The starting design is a 90-residue minibinder that sits against a fungal GRF-like zinc ribbon domain-containing protein from leotiomyceta.

Target sequence: MSVSFDSSGVRSERTLAPPPEEPPSCYRCGGVSELSVTRSSNRNGNAGRPFYKCRSCGKFLVFNDNRGNDPTNPECNCGSSSKRQVSGRSKTVAGRLHYVCRLGTCDFFSPCRDENGVDSVVNMDFVEKLSQLSFI

Starting design: MKKELEIEIKIKNKDGNELELKLKLEIEGNKQVYTFKLKYKSKDGKKIPSNPKQLLKELIKNGSFDLDEKTKKHILVILDLVFPGDEKKQ

Predicted starting complex, target first:
Amino acid sequence: MSVSFDSSGVRSERTLAPPPEEPPSCYRCGGVSELSVTRSSNRNGNAGRPFYKCRSCGKFLVFNDNRGNDPTNPECNCGSSSKRQVSGRSKTVAGRLHYVCRLGTCDFFSPCRDENGVDSVVNMDFVEKLSQLSFI
Amino acid sequence: MKKELEIEIKIKNKDGNELELKLKLEIEGNKQVYTFKLKYKSKDGKKIPSNPKQLLKELIKNGSFDLDEKTKKHILVILDLVFPGDEKKQ
């Protein structure tokens, strides 16, 4: 006796949510943010990546791209879908996935967890490909 | 460099169970495109979940097929990213 399952080659697509339309105000000090670019030597998947940083206090606010901007991500405190990112040089566990504010307007942070509530961790060898595909 | 990832697995275990998985992910501008095919045959006649994501996760976790650890991790991560489960089941 045998039982079979066949999904028949489903094809679908997902449109990533946009980055901020204007430089966000710093949610820590209220200052003006400015656009900068990560160094090309970065090996955490962020080389050449544009981001906003507060000119006054230096606070990193948000990457200015659509990477990780899955519209099904949980909402940030601003009520918009969040941005998925990966921990890089953290002292804790490198490769942990988490969500931050997609617009850079609040300090939202939430660990990415699987359906069993376990933290999602990716192998650093996989980070490059996931970044190229805009998952992070 | 190519902005795509393709995973293709076609294996049969010693019990005669067969698994065929084909997953292709592409990125074009702001659009992620997914192609997913899963075919599974069980000789044991056990009840099979109709949800392909859950079926594949159960098969990987319970060791029904002898997949290397790196392959298991890649598939599981991709499944969660492509099909971000419904966390509202309670």

All structures and binding outcomes here are computed, not measured. Binder strand 3, from Q32 to S42, pairs through backbone hydrogen bonds with the target's N-terminal stretch, from V3 to R14. Binder L38, P52 and L55 gather around target F5. Binder L5, L25, I27 and helix 2 cover a largely hydrophobic patch formed by target V122, F126, L130, L133 and F135. Each candidate is compared with the parent sequence, the best design up to that point.

## Candidate 1: Y34→H and F36→M

The binder with Y34→H and F36→M is predicted to outbind the parent sequence. Both positions keep their strand pairing. H34 gives up tyrosine's packing on target E13 but still engages target R14 and F135, while binder V33 and T35 settle against target E13 and R11. Slimmer side chains may let the strand seat better, though neither change is tested alone. Both are carried forward.

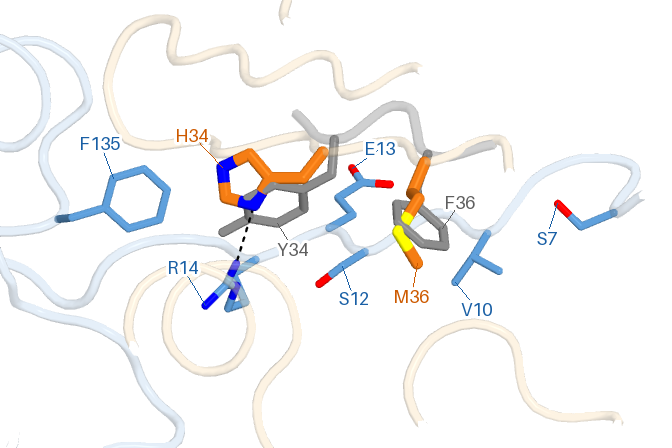
Y34→H and F36→M near target V10, S12, E13, R14 and F135, with old side chains gray, new ones orange and target residues blue. The close-ups each come from a single predicted structure, whose polar contacts are dashed; some don't hold up in repeat predictions, and the text doesn't count them.

## Candidate 2: M36→V and S42→W

The variant with M36→V and S42→W shows a large loss in computed affinity. Both backbone pairings survive and V36 adds packing on target V10, but binder I48 and P52 lose touch with target F5. The bulky tryptophan may disturb that cluster, although valine could share the blame. Neither change is kept.

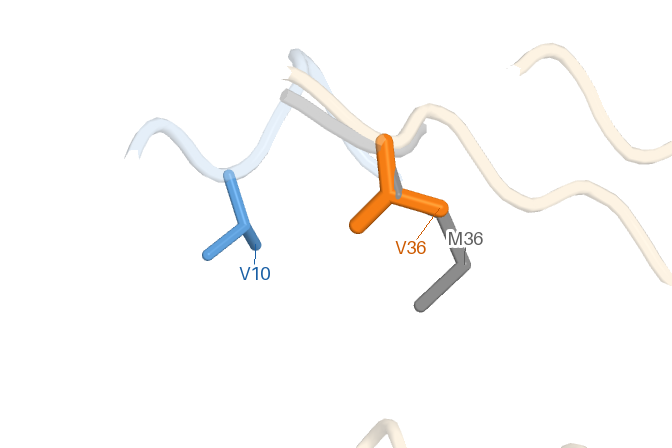
M36→V beside target V10.

## Candidate 3: I27→K and H74→K

Predicted affinity after I27→K and H74→K is essentially unchanged, so the parent sequence stands. K27 still lies against target L133 and S134 and adds a hydrogen bond to the latter. K74 keeps target F126 but lets go of V122 and N123. Lysine's long hydrocarbon stem probably replaces part of the old packing.

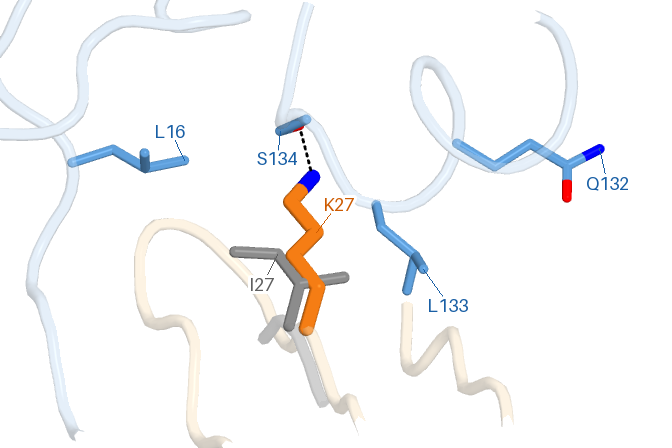
I27→K among target L16, Q132, L133 and S134.

## Candidate 4: K41→E

For the K41→E variant, modelled binding is on par with that of the parent sequence. Either side chain only grazes the target around V3 and S4, which probably explains why reversing the charge matters so little. The change is not retained.

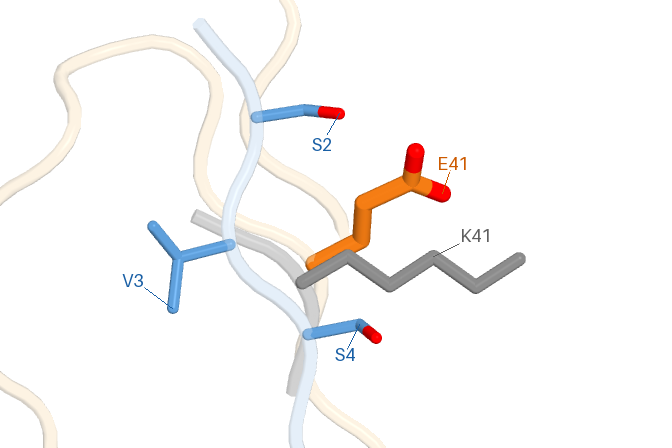
K41→E next to target S2, V3 and S4.

## Candidate 5: V33→S and P52→I

If V33→S and P52→I are introduced, binding is expected to weaken. S33 trades packing on target E13 for a hydrogen bond to target R11. Where P52 touches target F5, S7 and V10, isoleucine reaches only S7. Lost nonpolar contact at either position is a plausible cause, and both changes are dropped.

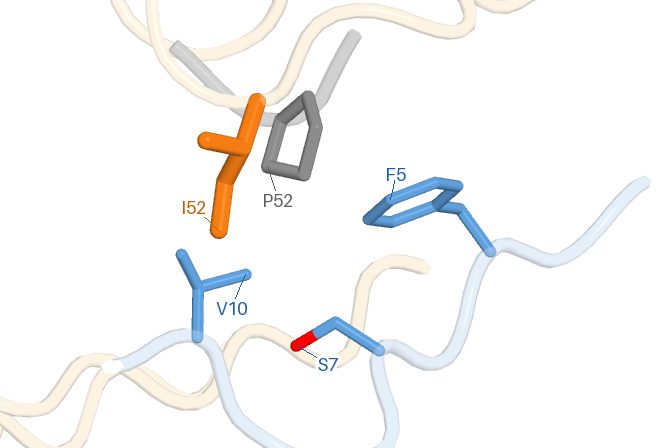
P52→I with target F5, S7 and V10.

## Candidate 6: L25→K and K46→V

Together, L25→K and K46→V seem to hurt predicted binding badly. The binder can no longer be placed reliably on the target, so its new contacts are unknown. In the parent sequence, which stays, L25 rests on target L133 and F135 while K46 has no lasting contact. A charge forced into that hydrophobic patch is therefore the likelier cause.

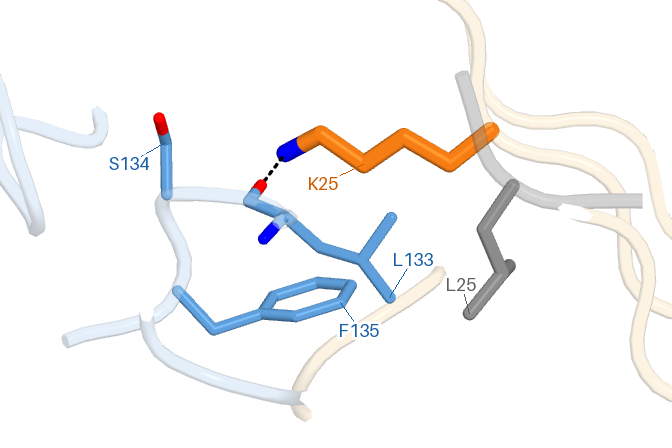
L25→K with target L133, S134 and F135.

## Candidate 7: K31→R and V33→P

The binder with K31→R and V33→P is predicted to underperform the parent sequence and is set aside. K31 only brushes target R14, whereas arginine forms a salt bridge with target E13 but also nears the positive target R11. P33 keeps valine's contact with E13, yet proline generally suits strands poorly. Repulsion, strain or both may outweigh the salt bridge.

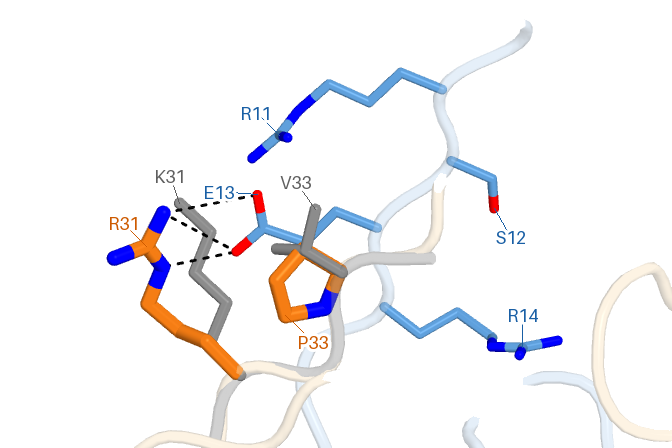
K31→R and V33→P along target R11, S12, E13 and R14.

## Candidate 8: F83→M

The F83→M variant shows a loss in computed affinity. Phenylalanine reaches from a binder loop to target V10 and S12, while methionine finds no stable contact. The rigid ring seems to fill this spot in a way a flexible chain cannot, and F83 stays.

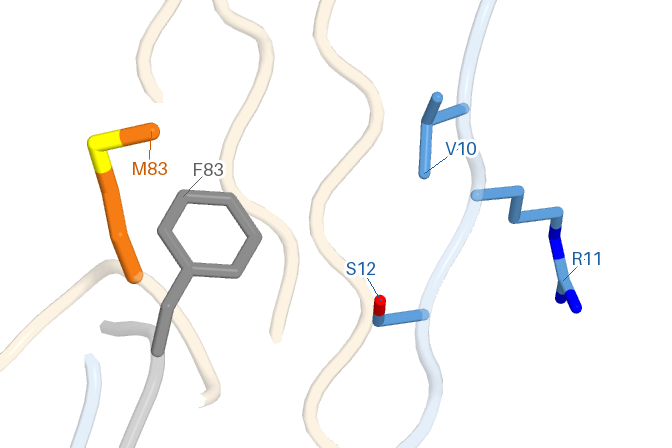
F83→M near target V10, R11 and S12.

## Candidate 9: Y40→G and V82→K

Predicted affinity after Y40→G and V82→K is sharply reduced. G40 still pairs with target F5, but glycine may loosen the strand, and binder P52 loses its hold on F5. K82 stays against target F135 but forfeits the backbone hydrogen bond to target R14, whose positive charge may repel it. Either change could be responsible, and neither is kept.

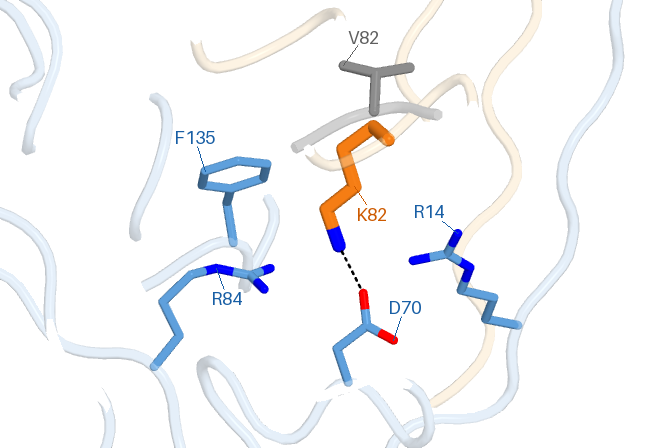
V82→K among target R14, D70, R84 and F135.

## Candidate 10: N30→V

With N30→V, modelled binding is level with that of the parent sequence, which is retained. Valine preserves the packing on target T15 and the backbone pairing with target L16, and also touches target N66. This loop position probably contributes mostly through its backbone.

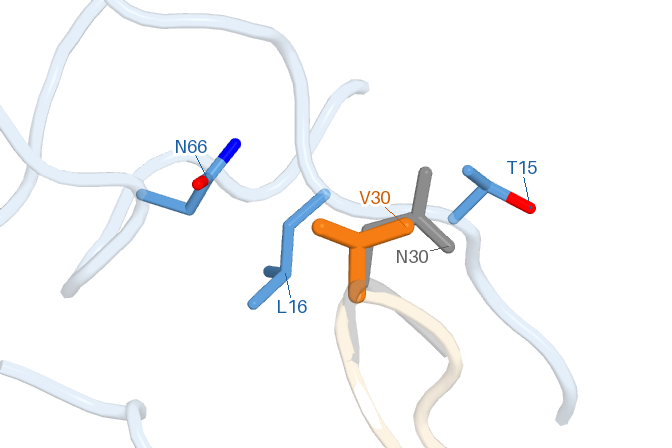
N30→V beside target T15, L16 and N66.

## Candidate 11: M36→H and F83→Y

Introducing M36→H and F83→Y is expected to weaken binding. H36 adds backbone pairing with target G9 and packing on target V10, but Y83 loses phenylalanine's contacts with target V10 and S12. That echoes F83→M and suggests that an aromatic ring alone is not enough, although H36 may also contribute. Both changes are discarded.

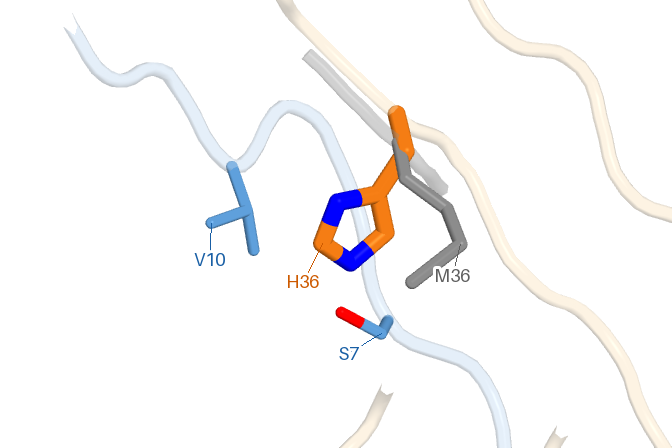
M36→H with target S7 and V10.

## Candidate 12: Q32→D and V82→Q

The pair Q32→D and V82→Q appears very damaging to predicted binding and is not adopted. D32 gains a salt bridge to target R14 but leaves target L16 and L133. Q82 adds hydrogen bonds to target S12 and R14, while binder H34 and I78 lose target F135 and L130, respectively. The new polar contacts apparently cannot repay the lost hydrophobic packing.

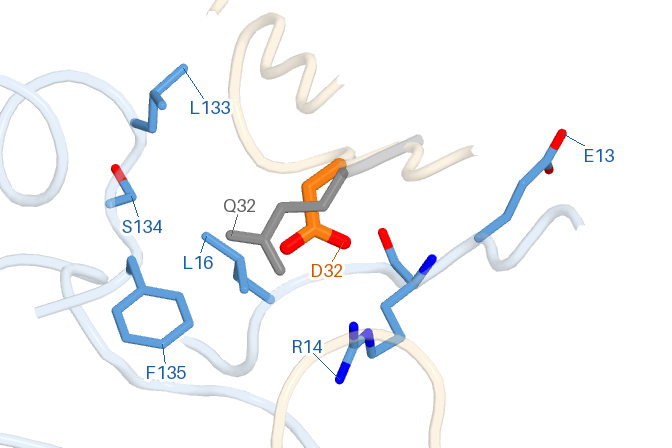
Q32→D near target R14, L16, L133 and F135.

## Candidate 13: G29→A and K31→Y

The binder with G29→A and K31→Y matches the parent sequence in predicted binding. A29 loses glycine's backbone hydrogen bond to target N66. Y31, replacing a scarcely engaged lysine, lies across target E13 and R14 and hydrogen-bonds to E13. Gains and losses may cancel, and neither change goes forward.

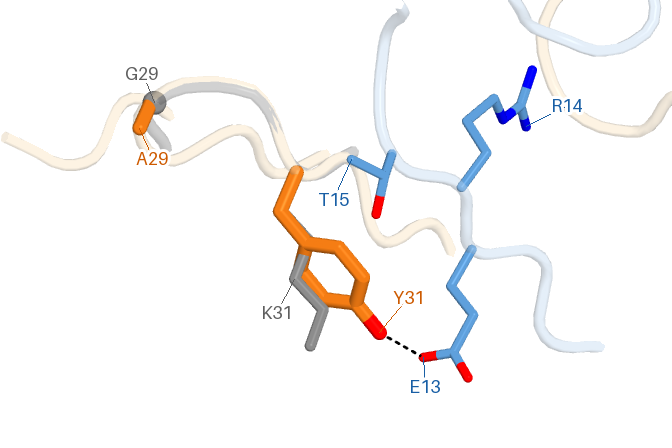
G29→A and K31→Y with target E13, R14 and T15.

## Candidate 14: P84→K

The P84→K variant shows no real change in computed affinity, so proline remains. Its packing on target R14 and T72 gives way to a hydrogen bond from lysine to T72. The new positive charge also sits near target R84, which may offset any benefit.

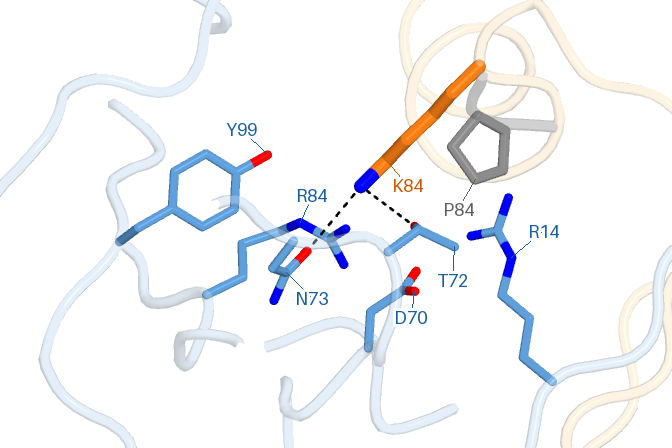
P84→K among target R14, D70, T72 and R84.

## Candidate 15: V82→A

Predicted affinity after V82→A is improved. Alanine keeps the contact with target F135, and its backbone now hydrogen-bonds to target S12 as well as R14. A small side chain probably lets the end of helix 2 fit more snugly, consistent with the losses in candidates carrying the longer lysine or glutamine here. A82 joins the parent sequence.

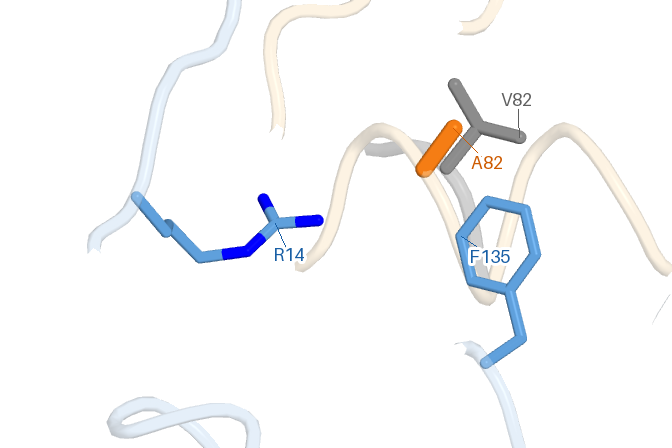
V82→A beside target R14 and F135.

## Candidate 16: K73→E

For K73→E, modelled binding is about equal to that of the parent sequence. Although this position is on helix 2, neither residue makes persistent contact with the target, so its charge probably matters little. The change is left out.

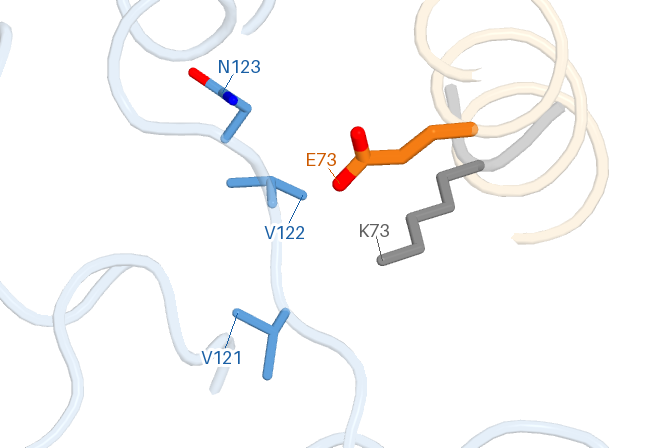
K73→E with target V121, V122 and N123.

## Candidate 17: H74→R and V77→I

If H74→R and V77→I are introduced, binding is expected to improve. R74 keeps the packing on target F126 and adds a salt bridge to target D125, which lysine here does not form. I77 extends valine's contact with target V122 to target L97 and F126. Greater reach plausibly helps at both positions, though their shares cannot be separated. Both changes are kept.

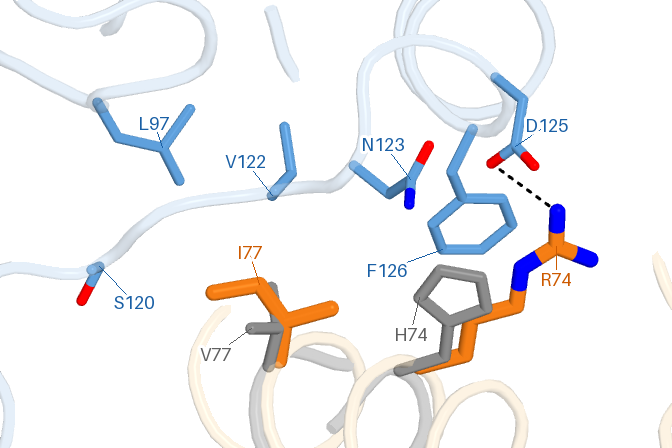
H74→R and V77→I against target L97, V122, D125 and F126.

## What the target wants

Candidate 17 is the best design overall, and is predicted to bind far better than the start. It carries Y34→H, F36→M, H74→R, V77→I and V82→A.

Final design: MKKELEIEIKIKNKDGNELELKLKLEIEGNKQVHTMKLKYKSKDGKKIPSNPKQLLKELIKNGSFDLDEKTKKRILIILDLAFPGDEKKQ

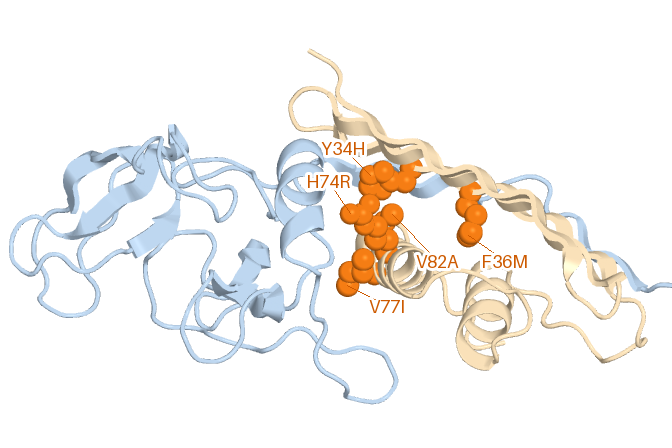
The whole final complex, with the target pale blue, the binder pale orange and side chains that differ from the start as orange spheres.

The predictions favor a binder whose strand 3 pairs with the target from V3 to R14, supported by nonpolar packing. Binder L38, I48, P52 and L55 surround target F5, L5 and L25 cover the patch around target L133, and F83 meets target V10 and S12. They also favor a small residue at binder position 82, the only gain traced to a single change. H34 with M36 is favored as a pair, as is a long cation at 74, facing target D125, with a larger aliphatic side chain at 77.

Binder positions 30, 41, 73 and 84 tolerate the changes tried, whereas replacing F83 is disfavored. With less certainty, because the changes come in pairs, the predictions argue against charge at 25, long polar side chains at 82, proline or glycine in strand 3, bulk at 42 and replacing P52. Extra hydrogen bonds or salt bridges are not predicted to pay when they cost hydrophobic packing.